The problem at this site is a greasy helical surface with a charged rim. The target is the UPF0305 protein mru_1245 from Methanobrevibacter, or possibly one domain of it. Its leucines, valines, isoleucines and phenylalanines offer little but shape and oil, while arginines, lysines and glutamates around them ask for the right charge. A binder has to satisfy both. Every structure and every binding effect described here comes from computation; none has been measured at the bench.

Target sequence: MNLCMTTLRMSLAEKRQHLSKLFLEVLKEHSGTISVYDLMSVTAELREDTKYVQDKYREETNAVYVKYFLGRIKNIRDDNNQYDGSIDKDDFIESVATLKSYQEGESKTSKTKFPLIYAIVSLYTTYILEEPIHPVGTPFPGSLKVTQKNGVFYCPVKEANLESPNAVCKMCIAEQLEF

Starting binder sequence: QDPDDDDEERERIRSRLKRFKERIKRQFRIKYPELLDDDDVDDEELRLYEEAFEIYMILFEALWRLRFGEF

Co-folded model of the target and the binder:
Amino acid sequence: MNLCMTTLRMSLAEKRQHLSKLFLEVLKEHSGTISVYDLMSVTAELREDTKYVQDKYREETNAVYVKYFLGRIKNIRDDNNQYDGSIDKDDFIESVATLKSYQEGESKTSKTKFPLIYAIVSLYTTYILEEPIHPVGTPFPGSLKVTQKNGVFYCPVKEANLESPNAVCKMCIAEQLEF
Amino acid sequence: QDPDDDDEERERIRSRLKRFKERIKRQFRIKYPELLDDDDVDDEELRLYEEAFEIYMILFEALWRLRFGEF
Repeated sequence: MNLCMTTLRMSLAEKRQHLSKLFLEVLKEHSGTISVYDLMSVTAELREDTKYVQDKYREETNAVYVKYFLGRIKNIRDDNNQYDGSIDKDDFIESVATLKSYQEGESKTSKTKFPLIYAIVSLYTTYILEEPIHPVGTPFPGSLKVTQKNGVFYCPVKEANLESPNAVCKMCIAEQLEF
Repeated sequence: QDPDDDDEERERIRSRLKRFKERIKRQFRIKYPELLDDDDVDDEELRLYEEAFEIYMILFEALWRLRFGEF
């Protein structure tokens, strides 16, 4: 038995598939630590945090966070697709720093697992799906929304949140929407 | 809240993180056996495996610390 018979050297694409698979496995493992009770606690916290927002905007905000942050935890657990995207180490290290700043901000206000859920979902959308943290079509004030044009994603609020410790826009792949 | 209880909990978290990191290292070695057994892996291929290991370890540690509040 030699290396050529048992290992056949993996192509660069196959090596990227292995890294993406391991990355996704970590996300799936941590998603598995989030119970239905944890999700209910986050939903209650979100309703309390938005109780003074006008009813119309409150319902839209809650629906967006329930749909793509809480609902995506199930999607991550059930994701058995193959991915071969390149993960840039330096970019990833900066994303971890962004999530640390987010965690430090949320630890002052959140009593739930929302910071963990937000981190898992943000990492999944960015590095596995290669999509914006807020999905295309996510509405924002002023009839603005996340859009896609010619393979580039645009977010209405990216520049406004680049320095916020409670926002993950620094790691998001979307560019600023010009309007 | 009792300071001694907080210190004991932090030490338990650190111990769990250390054991979790060792598990991740073993899991990585199982998934990339070429790095352990192959002297003729070229330098570019070796760098790709080393970078994958670093990303994997950073990700595991970051999410573990985030889960337990030790960021």

The starting binder is a 71-residue minibinder that lays two helices on the site. In its model, helix 2 supplies most of the greasy contact: binder Ile55 and Leu59 pack around target Phe23 and Phe92. Binder Glu45 and Glu54 pair with target lysines, and binder Lys31 pairs with target Glu25.

## Variant 1: position 59

The mutation is isoleucine in place of Leu59, in the middle of helix 2. The leucine packs on target Phe23, Val26 and Phe92.

The mutation is predicted to weaken binding, so Leu59 stays. The model settles on no reliable placement for the variant, which leaves no new contacts to read. Isoleucine is as greasy as leucine but branches closer to the backbone, so shape, not polarity, is the likelier issue.

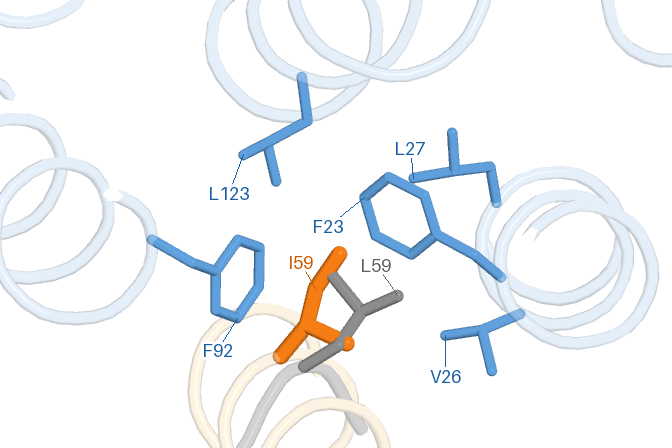
Isoleucine in place of Leu59, with the old side chain gray, the new one orange and target residues Phe23, Val26, Leu27, Phe92 and Leu123 blue. These views use one predicted model apiece and draw its polar contacts as dashes; the text goes by what most predictions agree on, which may be fewer bonds.

## Variant 2: positions 24 and 62

Two mutations come together: leucine in place of Ile24 on helix 1, and phenylalanine in place of Ala62 on helix 2. Ile24 has no steady target contact, and Ala62 only grazes target Val96.

From what the model says, the pair likely enhances binding, and both mutations are carried forward. Phe62 now packs on target Val96, Leu99, Lys100, Ala119 and Leu123, while Leu24 still has no steady contact. The large aromatic ring probably covers greasy surface that alanine is too small to reach, though the pair is not tested separately.

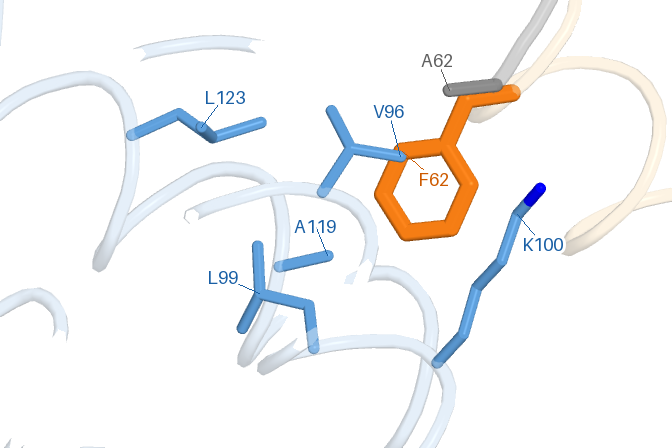
Phenylalanine in place of Ala62, near target Val96, Leu99, Lys100, Ala119 and Leu123.

## Variant 3: positions 30 and 52

Here threonine takes the place of Ile30 on helix 1, and valine the place of Ala52 on helix 2. Ile30 makes no steady contact with the target; Ala52 packs on target Leu19.

The effect of the pair on predicted binding, judged against the best design so far, is neutral, and neither mutation is kept. Val52 still packs on target Leu19, and Thr30 still touches nothing steadily. Binder Leu48 gains packing on target Leu12 as binder Glu45 loses its salt bridge with target Lys15, which may roughly balance.

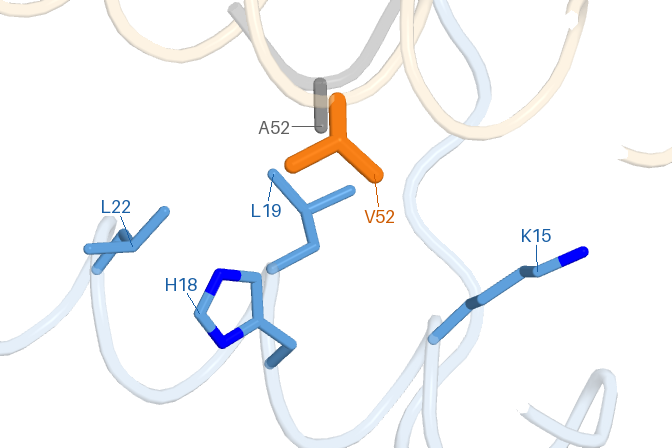
Valine in place of Ala52, near target Lys15, His18, Leu19 and Leu22.

## Variant 4: positions 55 and 56

Two neighbors on helix 2 shrink: alanine in place of Ile55 and valine in place of Tyr56. Ile55 packs on target Leu19, Phe23, Ile87, Lys89 and Phe92, and Tyr56 on target Leu22 and Val26.

The pair is predicted to improve binding, and both mutations are carried forward. Ala55 keeps only light contact with target Ile87 and Phe92, Val56 packs on target Phe23, and the whole binder shifts. Helix 1 gains from the move: binder Ile13 reaches target Thr33, and binder Leu17 reaches target His30 and Thr33. Smaller side chains may let the helices settle differently, but the share of each mutation is unknown.

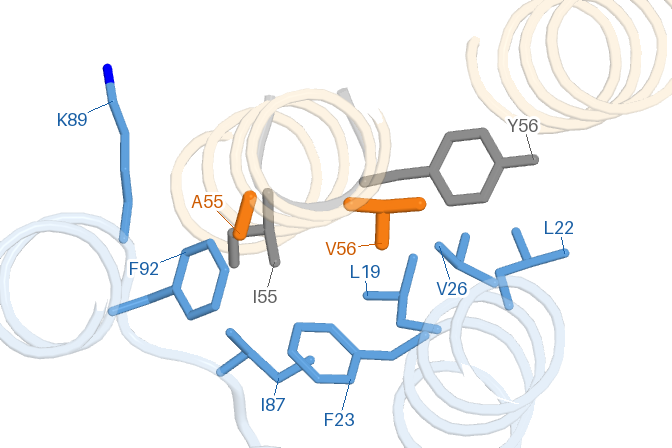
Alanine in place of Ile55 and valine in place of Tyr56, near target Leu19, Leu22, Phe23, Val26, Ile87, Lys89 and Phe92.

## Variant 5: position 20

The mutation is glutamate in place of Phe20 on helix 1. The phenylalanine packs on target Glu25, Val26 and Glu29.

From what the model says, the mutation likely diminishes binding, and Phe20 stays. Glu20 sits close to target Glu29, negative beside negative, and the packing is gone. Binder Arg23 picks up a salt bridge with target Glu29, but binder Arg16 loses its own. Like charge and lost greasy contact both plausibly count against the variant.

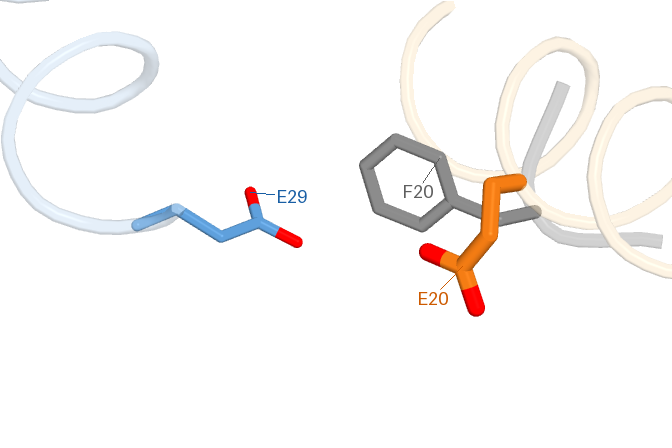
Glutamate in place of Phe20, near target Glu29.

## Variant 6: position 35

Tryptophan comes in place of Leu35, at the far end of helix 1. The leucine has no steady contact with the target.

The effect of the mutation on predicted binding, judged against the best design so far, is a large reduction, so Leu35 stays. Trp35 scarcely meets target Met10, yet the binder shifts, and helix 1 loses the contacts of binder Ile13, Arg16 and Leu17 with target Thr33, Glu29 and His30. The likely reason is size: the bulky ring may push the binder out of place while earning little itself.

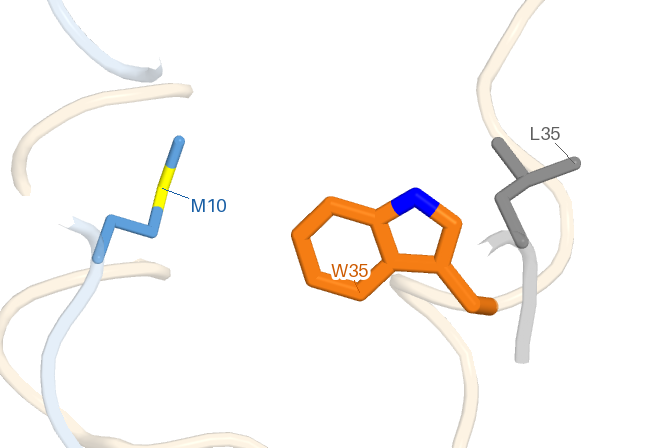
Tryptophan in place of Leu35, near target Met10.

## Variant 7: position 71

The mutation is leucine in place of Phe71, the last residue of the chain. The phenylalanine packs on target Lys100.

The mutation is predicted to have no real effect on binding, and it is not carried forward. Leu71 makes only light contact with target Lys100 and Gln103. The chain end probably contributes little with either greasy side chain.

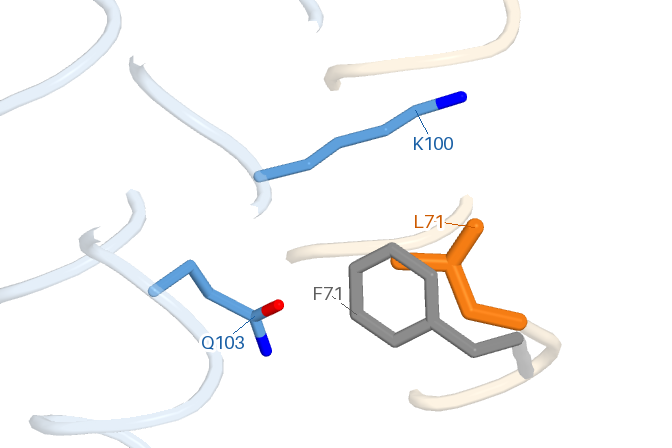
Leucine in place of Phe71, near target Lys100 and Gln103.

## Variant 8: positions 1 and 31

Asparagine replaces Gln1 in the leading loop, and methionine replaces Lys31 on helix 1. Gln1 has no steady contact with the target, and Lys31 packs on target Met10.

From what the model says, the pair likely enhances binding, and both mutations are carried forward. Asn1 brushes target Tyr37, Met31 touches target Met10 only lightly, and binder Asp4 gains a salt bridge with target Lys113. That new charge pair may help, but the contacts do not show which mutation matters.

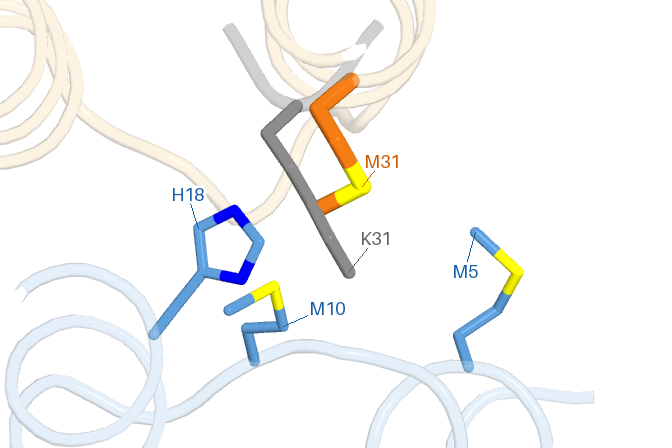
Methionine in place of Lys31, near target Met5, Met10 and His18.

## Variant 9: positions 17 and 40

This variant has aspartate in place of Leu17 on helix 1 and proline in place of Asp40 in the loop between the helices. Leu17 packs on target Glu29, His30 and Thr33; Asp40 barely meets target Arg9.

The effect of the pair on predicted binding, judged against the best design so far, is a reduction, and neither mutation is kept. Asp17 lies close to target Glu29, and Pro40 has no steady contact. The salt bridge from binder Asp4 to target Lys113 also disappears. A negative charge facing target Glu29 is a plausible cause, although proline's share cannot be separated.

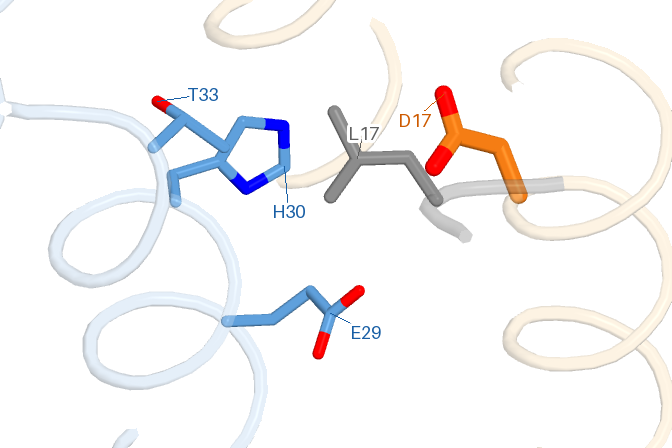
Aspartate in place of Leu17, near target Glu29, His30 and Thr33.

## Variant 10: position 49

Phenylalanine comes in place of Tyr49 on helix 2. The tyrosine only skims target His18.

The mutation is predicted to improve binding, and it is carried forward. Phe49 packs on target Leu19. Without the polar hydroxyl, the ring is probably better suited to a leucine neighbor.

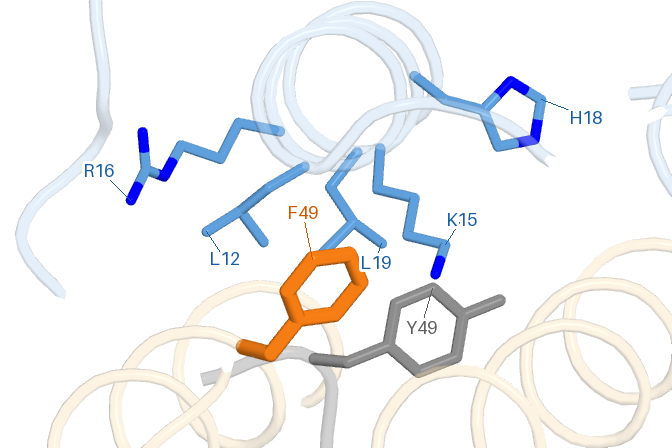
Phenylalanine in place of Tyr49, near target Leu12, Lys15, Arg16, His18 and Leu19.

## Variant 11: positions 16 and 59

Glutamate takes the place of Arg16 on helix 1, and lysine the place of Leu59 on helix 2. Arg16 forms a salt bridge with target Glu29, while Leu59 packs on target Phe23, Val26, Leu27 and Phe92.

From what the model says, the pair likely diminishes binding by a large margin, and neither mutation is kept. No dependable placement emerges, so new contacts cannot be read. Both changes look costly on chemical grounds: one sets a negative charge opposite target Glu29, and the other puts a charge among greasy side chains.

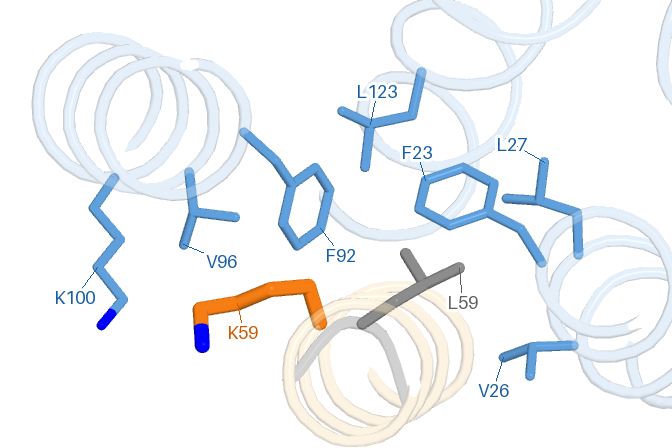
Lysine in place of Leu59, near target Phe23, Val26, Leu27, Phe92, Val96, Lys100 and Leu123.

## Variant 12: positions 16 and 52

The mutations are tyrosine in place of Arg16 and aspartate in place of Ala52. Arg16 holds its salt bridge with target Glu29, and Ala52 packs on target Leu19.

The effect of the pair on predicted binding, judged against the best design so far, is a reduction, so both original residues stay. The new contacts look respectable: Tyr16 hydrogen-bonds to target Glu29, and Asp52 forms a salt bridge with target Lys89 while still packing on Leu19. The binder shifts, however, and binder Asp2 and Pro3 leave target Tyr37. The contacts do not clearly explain the loss.

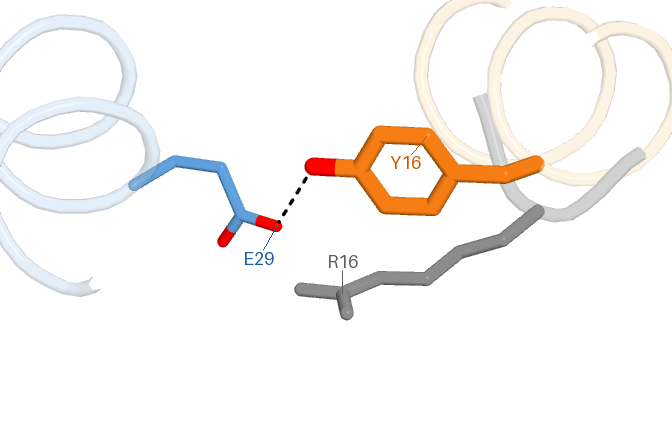
Tyrosine in place of Arg16, near target Glu29.

## Variant 13: position 30

Asparagine comes in place of Ile30 on helix 1, a residue without steady target contact.

The mutation is predicted to have no real effect on binding, and Ile30 stays. Asn30 also lacks steady contact, though binder Phe49 and Phe53 pick up some packing nearby. A side chain that does not meet the target has little direct say in binding, which probably explains the result.

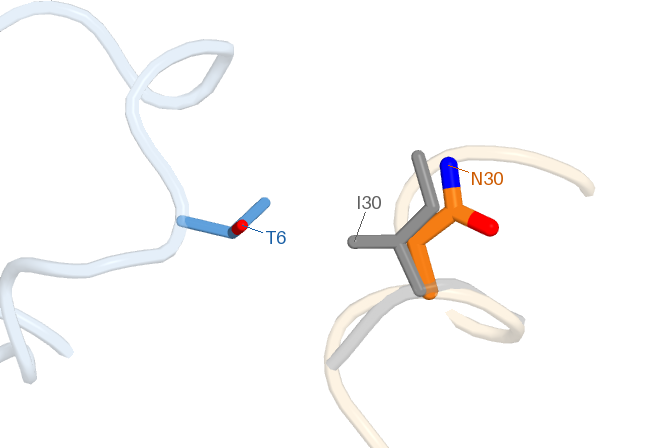
Asparagine in place of Ile30, near target Thr6.

## Variant 14: position 20

Tyrosine replaces Phe20, which packs on target Glu25, Val26 and Glu29.

From what the model says, the mutation likely diminishes binding by a large margin, and Phe20 stays. Tyr20 hardly touches target Val26. Binder Asp39 gains a salt bridge with target Arg9, but this does not make up the difference. The added polar hydroxyl may disfavor the greasy contact, though the contacts do not account for so large a drop.

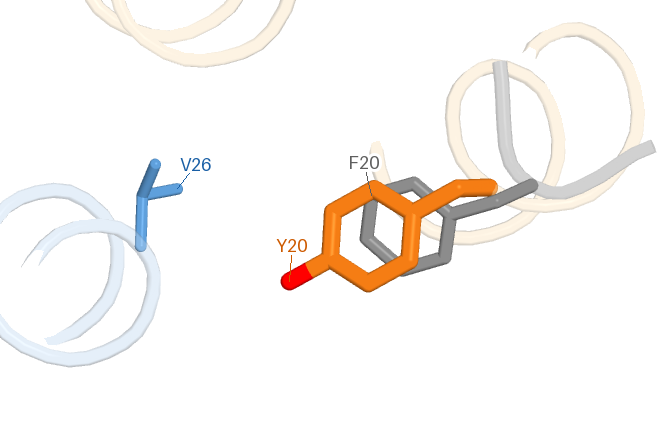
Tyrosine in place of Phe20, near target Val26.

## Variant 15: positions 24 and 59

Tyrosine comes in place of Leu24, and isoleucine in place of Leu59. Leu24 packs on target Val26; Leu59 packs on target Phe23, Val26, Leu27 and Phe92.

The effect of the pair on predicted binding, judged against the best design so far, is a large reduction, and neither mutation is kept. Tyr24 packs on target Leu22 and Val26, while Ile59 keeps Phe23 and Phe92, adds Leu123 and loses Val26 and Leu27. Isoleucine's different shape is again a possible cause, but tyrosine's part is unresolved.

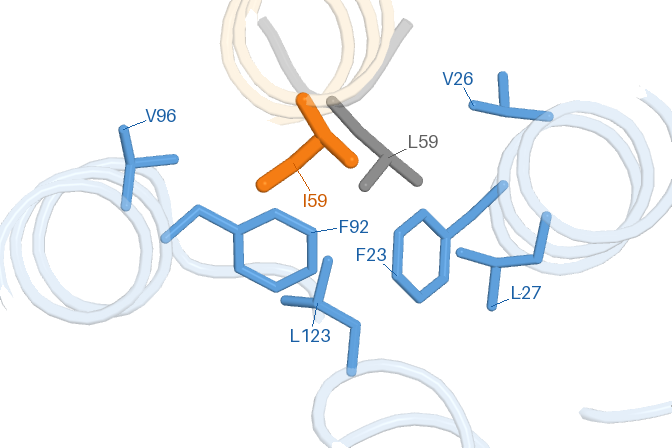
Isoleucine in place of Leu59, near target Phe23, Val26, Leu27, Phe92, Val96 and Leu123.

## Variant 16: positions 45 and 51

Two glutamates on helix 2 change: arginine in place of Glu45 and methionine in place of Glu51. Glu45 packs on target Leu12, and Glu51 on target Lys89.

The pair is predicted to weaken binding, and both glutamates stay. Arg45 sits close to target Arg9 and Lys15, and binder Asp38 loses its salt bridge with that same Arg9. Met51 still packs on target Lys89. Positive charge against positive charge is the likely problem, though methionine may also contribute.

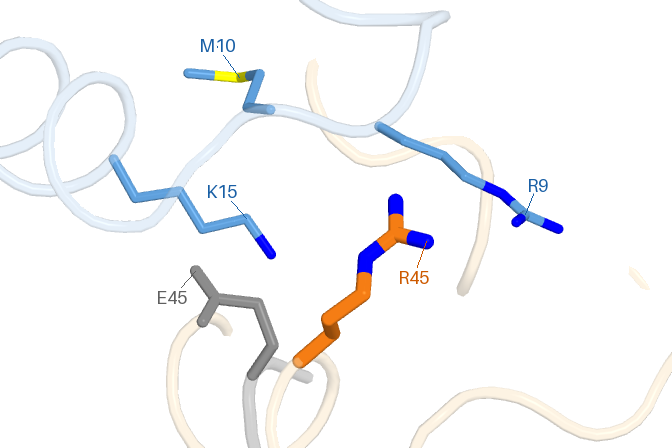
Arginine in place of Glu45, near target Arg9, Met10 and Lys15.

## Variant 17: positions 49 and 59

Tyrosine returns in place of Phe49, together with methionine in place of Leu59. Phe49 packs on target Leu19, and Leu59 on target Phe23, Val26, Leu27 and Phe92.

From what the model says, the pair likely diminishes binding, and neither mutation is kept. Tyr49 still packs on target Leu19, and Met59 holds all of leucine's contacts and adds Leu123. Contact alone therefore does not explain the drop; tyrosine's extra polarity may play a part.

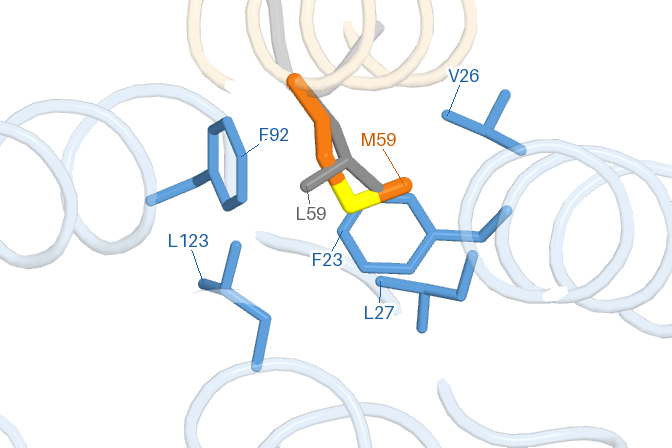
Methionine in place of Leu59, near target Phe23, Val26, Leu27, Phe92 and Leu123.

## Variant 18: positions 2 and 3

Asparagine replaces Asp2 and threonine replaces Pro3, both in the leading loop. Both old residues pack on target Tyr37, and Asp2 also sits close to target Asp38, a like charge.

The effect of the pair on predicted binding, judged against the best design so far, is neutral, and neither mutation is carried forward. Asn2 and Thr3 have no steady contact, and the salt bridges of binder Asp4 and Asp38 also vanish. Relief from the like charge may offset some of the lost contact.

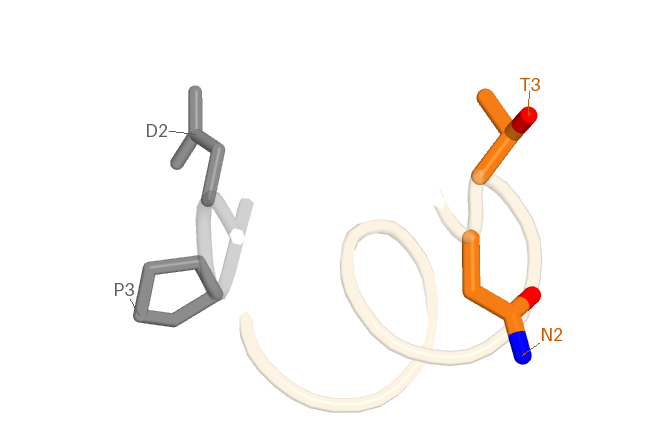
Asparagine in place of Asp2 and threonine in place of Pro3, with no target residue close enough to be drawn.

## The final design

The overall best is the design that stands after variant 10. It carries Asn1, Leu24, Met31, Phe49, Ala55, Val56 and Phe62, and is predicted to bind far better than the starting binder.

Final binder sequence: NDPDDDDEERERIRSRLKRFKERLKRQFRIMYPELLDDDDVDDEELRLFEEAFEAVMILFEFLWRLRFGEF

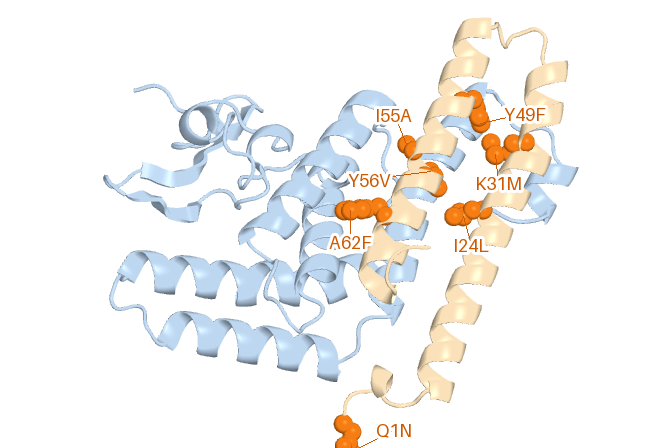
The whole final complex, with the target pale blue, the binder pale orange and the side chains that differ from the start shown as orange spheres.

## What this target wants from a binder

The predictions favor a greasy core on helix 2. Position 59 faces target Phe23, Val26, Leu27 and Phe92, and leucine is the best residue tried there: isoleucine alone loses ground, and lysine and methionine sit in weaker pairs. Phenylalanine suits position 49, beside target Leu19, better than tyrosine does. A large aromatic at position 62 probably helps by covering target Val96, Leu99 and Leu123, although it arrives with a second mutation. Small residues at 55 and 56 are favored as a pair.

On helix 1, the predictions favor phenylalanine at position 20, where both glutamate and tyrosine fall short. Leucine at 17 and arginine at 16 look worth keeping near target Glu29, with less certainty because their replacements are tested only in pairs. Negative charge is best avoided there, just as positive charge is near target Arg9 and Lys15, where glutamate at 45 seems the safer choice.

Bulk at position 35 is also best avoided. Position 30 and the chain ends tolerate the changes tried, so they look like poor places to seek large gains. Finally, a new contact is no guarantee: several variants gain a salt bridge or some packing and are still predicted to bind less well.